# Reading an antibody interface with a DUF6172 family protein

Our target is a DUF6172 family protein from Pseudomonadota: MRKNFTLISPNKQRERVLDGVKHEIRQYLRRERKRELPAGSNYWDFDCRFGLTKESAETVPLADLIDRVGAAAADGADAFYVEVLARPAVKAVHERRAAPDDEGDDEGAQG

Our starting binder is an antibody Fv: VH: QVQLVQSGAEVKKPGASVKVSCKAFGYISTSHFAHWVRQAPGQGLEWVGWIHPHDGLTNYAQKFQGRVTMTRDTSISTAYMELSRLRSDDTAVYYCARRKMFYDGLSIWGQGTMVTVSS VL: DIQMTQSPSSVSASVGDRVTIACRASESIYDFVNWYQQRPGKAPQLLIYAADNLQSGVPSRFSGSGSGTDFTLTINSLQPEDFATYYCQQWLSLPWTFGGGTKLEIK

Here is the predicted structure of the unmutated complex.
Amino acid sequence: MRKNFTLISPNKQRERVLDGVKHEIRQYLRRERKRELPAGSNYWDFDCRFGLTKESAETVPLADLIDRVGAAAADGADAFYVEVLARPAVKAVHERRAAPDDEGDDEGAQG
Amino acid sequence: QVQLVQSGAEVKKPGASVKVSCKAFGYISTSHFAHWVRQAPGQGLEWVGWIHPHDGLTNYAQKFQGRVTMTRDTSISTAYMELSRLRSDDTAVYYCARRKMFYDGLSIWGQGTMVTVSS
Amino acid sequence: DIQMTQSPSSVSASVGDRVTIACRASESIYDFVNWYQQRPGKAPQLLIYAADNLQSGVPSRFSGSGSGTDFTLTINSLQPEDFATYYCQQWLSLPWTFGGGTKLEIK
């Protein structure tokens, strides 16, 4: 995903548009995580950028992305840029417990 | 292993301030918001606000706006919540909490800090 | 603010029973709902995130369902350790808000 979002809509209030933006991002991530992994990879990682414009966008951790969208809107932003690029990756086999984690990421600590 | 350890119980008079600390162990490299949630005796959970440890970005529930200040010290992996002009209905256990993983809820909680406000 | 209305406020059930707890949002929150368990004197523990995903280490007798405004936590084959208070919570909109809680008593 490389997308400019606007909270201005002829048909919906700003808060409803914001809620829809968060939902769209979440659904995109769910779909990308379910894609078949290339050989030699065991999970999908994501490279994320966020800012008020594509030119001002900075790298952000995936875990922050939706919370930062909400924070920017609360601060008065009516538009922003979201970039989420899936990357096949490898994490250590013994990091994971038996229980599955459908969000996929364990940042080197055990849960 | 991820752990949040909070400062000890406090007893305060009405009109005073309290500052609760929350130190993170074993998990300090993520940029998750640090959340504060309180619970009055026999009552439900109430979100107070959050702070991002990296840039200090905050949001407070309107009820606490003007009385709460959240800060952090990244050099010791510690978040703080200060509540001023205390009144008896601020008596509660104050929890810090964080996500552990992407899109999980608040999966990591401190042990809680009892703040008692009495005359 | 998004209000989370939880029902019932309390329930008594026997070991082995199926218990259902409801949560209703004042407006659509898609799947942005978490469920927490709180045992007496303890911090809350995450059970379910994003409406229907079990947190790591949560027994499979717990399940979540729903979308939009109406959500359900179900406990199949209730165990003695399930005696606790249960909270739903929305995280779509600031401020984050919790349901009023459901106290589960085992008889």
């Amino acid at each position: 995903m490389r997308k400019n979002f606007t909270l201005i809509s002829p048909n919906k209030q700003r808060e409803r548009v914001l809620d829809g933006v968060k939902h769209e991002i979440r659904q995109y991530l769910r779909r990308e995580r379910k894609r078949e992994l290339p050989a030699g990879s065991n999970y999908w990682d994501f490279d994320c950028r966020f800012g008020l414009t594509k030119e001002s966008a900075e790298t952000v951790p995936l875990a922050d992305l939706i919370d930062r969208v909400g924070a920017a809107a609360a601060d008065g932003a009516d538009a922003f840029y979201v970039e989420v690029l899936a990357r096949p990756a490898v994490k250590a086999v013994h990091e994971r417990r038996a229980a599955p984690d459908d969000e996929g990421d364990d940042e080197g600590a055990q849960g | 292993q991820v752990q949040l350890v909070q400062s000890g119980a406090e007893v305060k008079k009405p009109g005073a301030s309290v500052k609760v600390s929350c130190k993170a162990f074993g998990y300090i490299s993520t940029s998750h918001f640090a959340h504060w949630v309180r619970q009055a005796p026999g009552q439900g959970l109430e979100w107070v606000g959050w702070i991002h440890p990296h840039d200090g970005l905050t949001n407070y529930a309107q009820k606490f706006q003007g009385r709460v200040t959240m800060t952090r010290d990244t050099s010791i992996s510690t978040a703080y919540m200060e509540l001023s002009r205390l009144r008896s209905d601020d008596t509660a256990v104050y929890y810090c909490a964080r996500r552990k993983m992407f899109y999980d809820g608040l999966s990591i909680w401190g042990q809680g800090t009892m703040v008692t406000v009495s005359s | 603010d998004i209000q989370m209305t939880q029902s019932p406020s309390s329930v008594s059930a026997s070991v082995g029973d199926r218990v259902t707890i409801a949560c209703r949002a004042s407006e659509s929150i898609y799947d942005f709902v978490n469920w927490y368990q709180q045992r007496p004197g303890k911090a809350p523990q995450l059970l379910i995130y994003a409406a229907d995903n079990l947190q790591s280490g949560v027994p499979s007798r717990f399940s979540g369902s729903g979308s939009g405004t109406d959500f359900t936590l179900t406990i199949n084959s209730l165990q003695p350790e399930d005696f606790a208070t249960y909270y739903c919570q929305q995280w779509l909109s600031l401020p984050w808000t919790f349901g009023g809680g459901t106290k589960l008593e085992i008889k």

The site is largely helical and has two sides. One is rich in basic residues, with R16, K22, H23, R26 and R30 alongside the acidic D19. The other runs from P61 to D75, mixing the charges of D64, D67 and R68 with the nonpolar A63, I66 and A71. At the start, the light chain mostly faces the first side and the heavy chain the second.

Antibody residues carry the prefix H: for heavy or L: for light, and target residues have none. Numbering is sequential along each chain. Every verdict on binding here comes from scoring a predicted structure, and nothing is measured. We compare each candidate with the running best and carry a change forward only if it scores higher.

## The heavy-chain loops

We begin in CDR-H2 with H:H52->S, which is predicted to boost binding. The histidine hydrogen-bonds to D64 and rests against R68, whereas serine has no lasting contact with the target. The antibody shifts, however, and H:H32 takes up a hydrogen bond to D64. Perhaps the smaller side chain lets the neighboring loop settle more comfortably. We keep the serine.

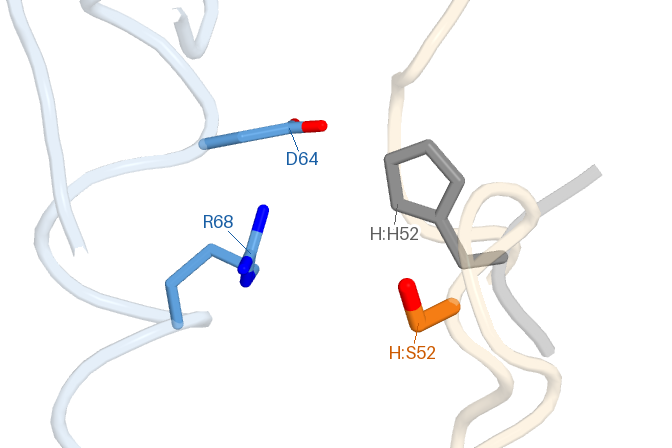
H:H52->S beside D64 and R68, with the old side chain in gray, the new one in orange and target residues in blue. Dashes in these pictures mark polar contacts in a single prediction; the text goes by what most predictions agree on, which may be fewer bonds.

Next comes H:K100->G in CDR-H3, and it scores far above the running best. The lysine reaches into the target's acidic tail, lying against D105 and hydrogen-bonding to the backbone of G104. Glycine only grazes A63. In the adjusted pose, H:H32 meets P61, while H:F102 loses its packing against L62. Holding a probably flexible tail may be worth little, or glycine may let the loop bend more favorably. This change stays too.

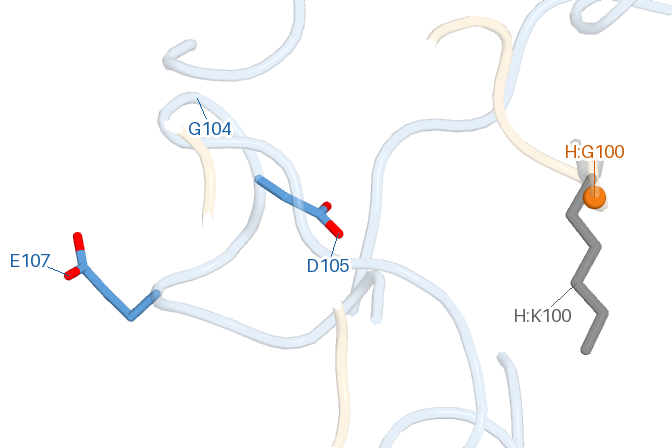
H:K100->G, shown with target residues G104, D105 and E107.

## The light chain and the basic helix

In CDR-L1, L:F32->L is predicted to diminish binding sharply. The phenylalanine lies against K22, H23 and R26, where a flat ring suits both the histidine and the long carbon stems of lysine and arginine. With leucine, the antibody cannot be placed reliably, so we have no new contacts to interpret. We stay with phenylalanine.

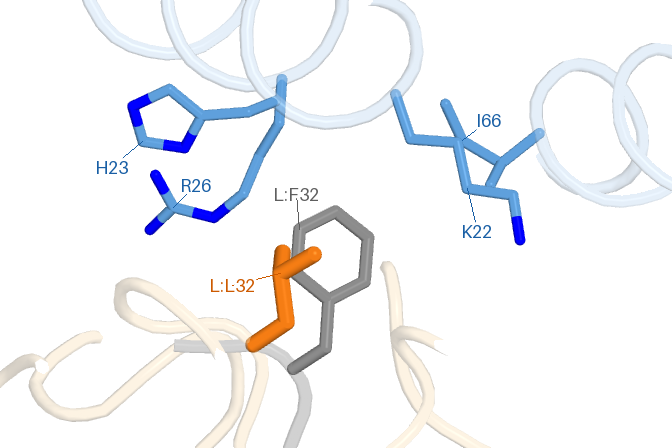
L:F32->L, shown with target residues K22, H23, R26 and I66.

The CDR-L3 change L:S93->T is predicted to be harmless, with no real gain. Serine just brushes K22, while threonine, in a shifted pose, hydrogen-bonds to D19. Why doesn't a new bond help? Possibly it only replaces one that water would otherwise supply. The running best keeps its serine.

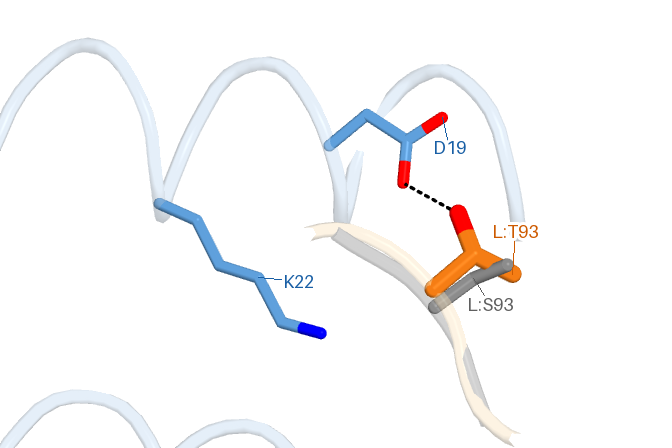
L:S93->T near the target's D19 and K22.

## Aromatic side chains around the site

Back in CDR-H3, H:F102->Y scores about level with the running best. Phenylalanine makes only glancing contact with R33, K91 and P100. The pose moves, and tyrosine is just as loosely engaged with R33, Y43, D45 and Q110. The added hydroxyl seems to find no firm partner, and we leave this change behind.

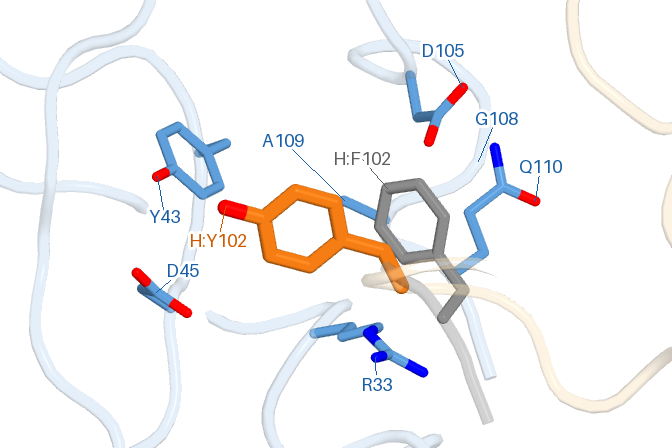
H:F102->Y among target residues including R33, Y43, D45 and Q110.

Now we enlarge a ring in CDR-H1 with H:F33->W, a change predicted to be very harmful. Both rings sit against D64, D67, R68 and A71, so the local partners alone don't explain it. Elsewhere, though, H:H32 comes away from P61 and H:R99 from A63, even as H:F102 settles against R33. The bulkier indole may push the heavy chain out of a close fit. Phenylalanine remains.

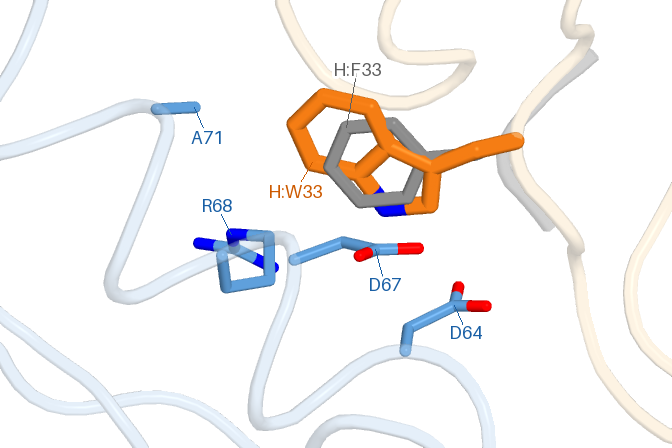
H:F33->W, shown with target residues D64, D67, R68 and A71.

With L:Y30->I in CDR-L1, predicted binding hardly moves. Tyrosine covers D19 and H23, and isoleucine retains only H23, while H:F102 gains packing against R33 and L62. A nonpolar contact with H23 may be enough here, or the gains elsewhere may offset the loss. We carry on with tyrosine.

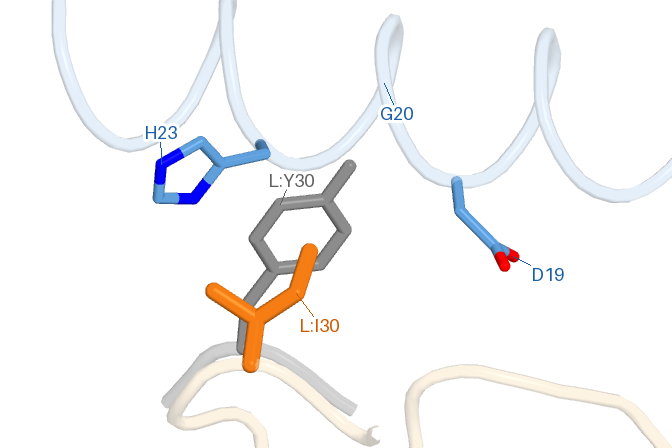
L:Y30->I beside the target's D19, G20 and H23.

## Around the aspartates D67 and D19

Our next candidate, H:R99->L in CDR-H3, scores far below the running best. Arginine does two jobs, leaning on A63 and forming a salt bridge with D67. Leucine manages only the first. The pose shifts and L:S93 finds a hydrogen bond to D19, but that apparently cannot replace the charge pair. We retain arginine.

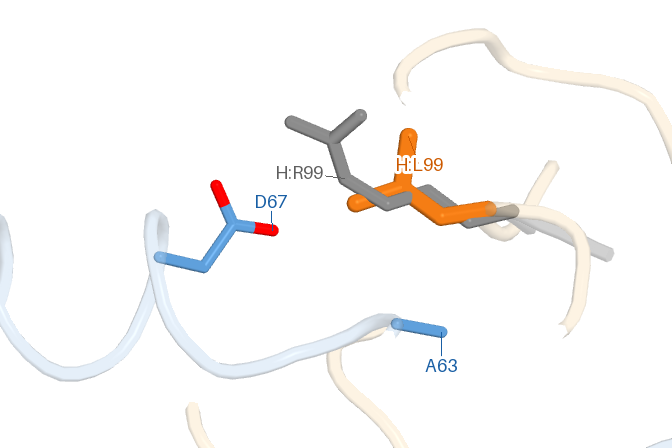
H:R99->L, shown with target residues A63 and D67.

In CDR-H2, H:W50->L is predicted to diminish binding greatly. Tryptophan spans D67 and A71, whereas leucine makes no consistent contact. H:H35 gains a hydrogen bond to D67 as the antibody moves, yet the reach and broad surface of the indole seem to matter more. Tryptophan stays.

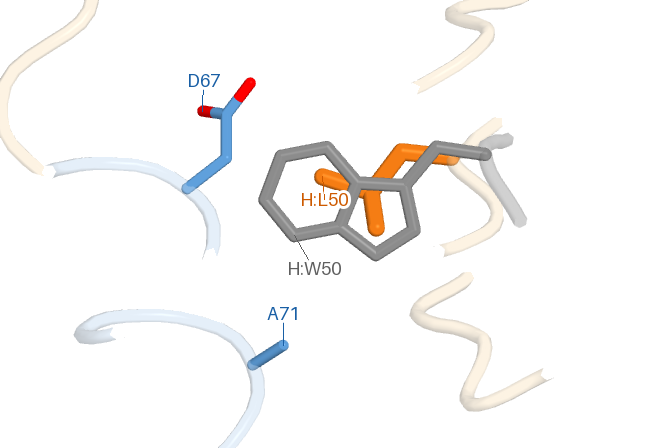
H:W50->L near the target's D67 and A71.

We return to CDR-L1 for L:Y30->R, which is predicted to be severely harmful. Tyrosine lies on D19 and H23, and you might expect arginine to pair with that aspartate. Instead, no trustworthy pose emerges. Since isoleucine is tolerated, losing the ring is unlikely to be the whole story; a positive charge may be unwelcome beside such a basic helix. We drop the change.

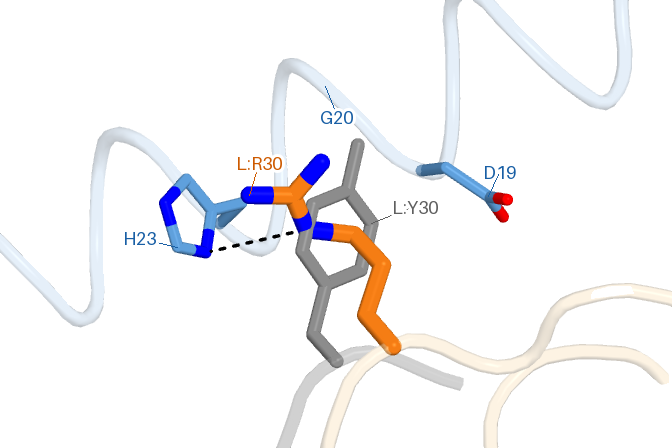
L:Y30->R, shown with target residues D19, G20 and H23.

Trimming CDR-H3 with H:R99->A gives a candidate that scores far below the running best. The salt bridge to D67 is gone, and alanine scarcely reaches A63. A hydrogen bond from H:H35 to D67 in the altered pose does not rescue it. Leucine and alanine differ in size but both lack the charge, which suggests that the salt bridge is what counts. Arginine keeps its place.

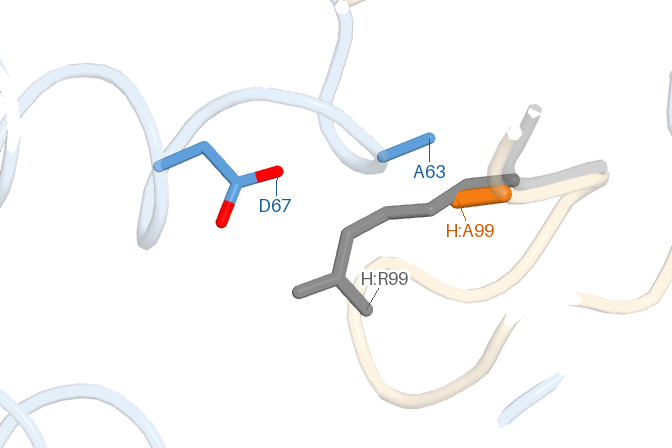
H:R99->A beside the target's A63 and D67.

## Along R26 and R30, and across to D75

In CDR-L3, L:W91->D is predicted to be helpful. Tryptophan presses against R26 and I66, while aspartate only skims R26. The antibody repositions, and the backbone of L:A50 gains a hydrogen bond to R30. Removing bulk may allow that approach, and a negative charge may suit this basic surface, although we see no salt bridge from the aspartate. This candidate becomes the running best.

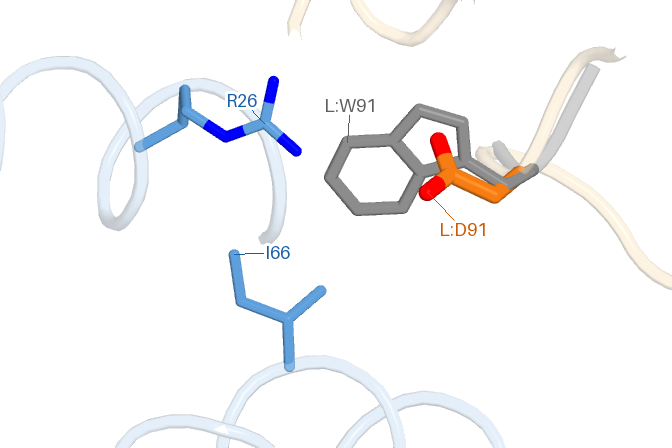
L:W91->D, shown with target residues R26 and I66.

Removing a charge from CDR-L2 with L:D52->A is predicted to be harmless. The aspartate forms a salt bridge with R30, and alanine, after a shift in pose, has no stable partner. This bridge may be dispensable because L:D31 also pairs with R30 in the running best. With nothing gained, we keep the aspartate.

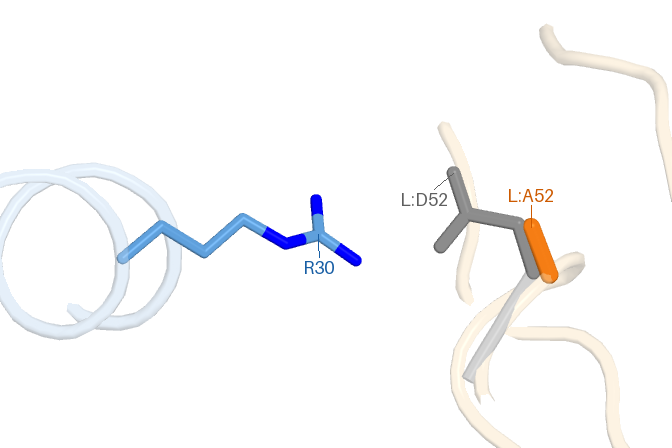
L:D52->A near the target's R30.

Now L:F32->L returns, this time with L:D91 in place, and scores far below the running best. Phenylalanine touches K22, H23, R26 and I66, joining the two sides of the site; leucine holds only R26. As the pose changes, L:D31 loses its salt bridge to R26, L:A50 loses its bond to R30, and H:R99 comes close to the similarly charged R26. There are compensations: H:H32 rests on D64, L:D91 makes a backbone hydrogen bond with R26, and L:E27 moves away from the like charge of D19. They appear too small to replace a ring that may position the whole loop. We again keep phenylalanine.

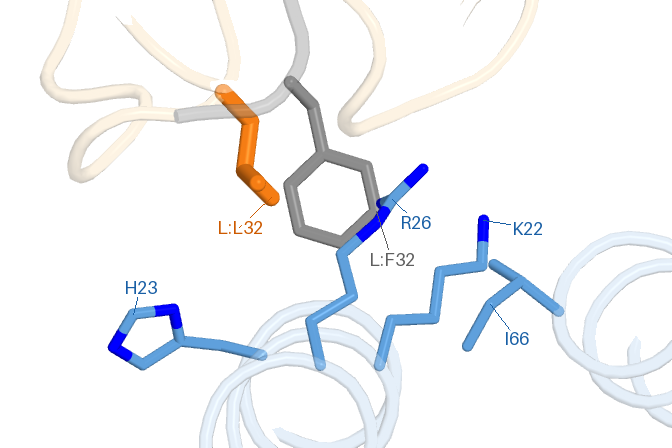
L:F32->L among the target's K22, H23, R26 and I66.

Over in CDR-H2, H:L57->G leaves predicted binding essentially unchanged. Leucine rests on D75, and glycine gives up that contact. The pose also shifts so that H:Y103 no longer lies against A63. Neither contact seems decisive here, but the change brings no advantage and is not carried forward.

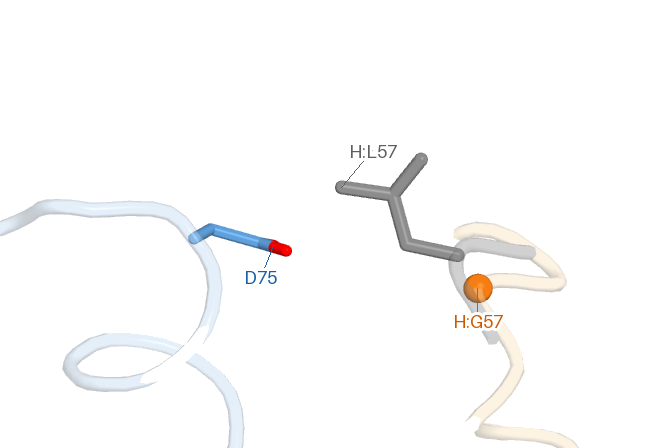
H:L57->G, shown with target residue D75.

## The interface as a whole

The best design overall combines H:H52->S, H:K100->G and L:W91->D. It scores far above the start, and its interface is predicted with confidence.

Here is its sequence: VH: QVQLVQSGAEVKKPGASVKVSCKAFGYISTSHFAHWVRQAPGQGLEWVGWISPHDGLTNYAQKFQGRVTMTRDTSISTAYMELSRLRSDDTAVYYCARRGMFYDGLSIWGQGTMVTVSS VL: DIQMTQSPSSVSASVGDRVTIACRASESIYDFVNWYQQRPGKAPQLLIYAADNLQSGVPSRFSGSGSGTDFTLTINSLQPEDFATYYCQQDLSLPWTFGGGTKLEIK

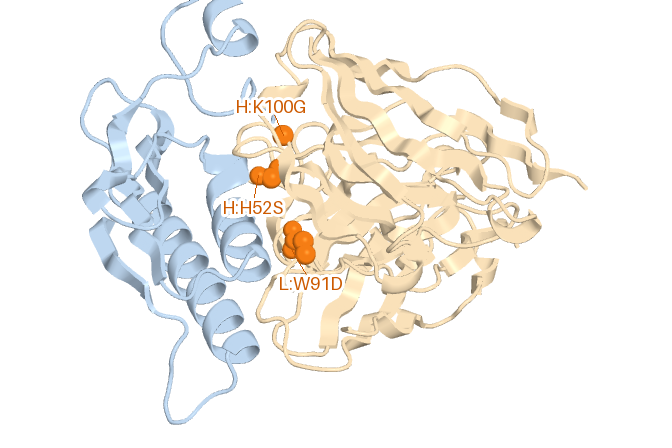
The whole final complex, with the target in pale blue, the binder in pale orange and side chains that differ from the start as orange spheres.

So what does this target want? Around D67, the predictions favor a positive charge from H:R99, flanked by aromatic rings of particular sizes: phenylalanine at H:33 and tryptophan at H:50. On the basic helix, they favor phenylalanine at L:32 and an uncharged side chain, tyrosine or isoleucine, at L:30. The acidic L:E27 and L:D31 pair with target arginines there, though neither is varied on its own.

The predictions also favor smaller residues at three positions: serine at H:52, glycine at H:100 and aspartate at L:91. Each gives up direct contacts while another residue gains one. Positions H:57, H:102, L:52 and L:93 tolerate the changes tried. For predicted binding, the things to avoid are neutralizing H:R99, reducing H:W50 or L:F32 to leucine, enlarging H:F33 to tryptophan, and placing arginine at L:30.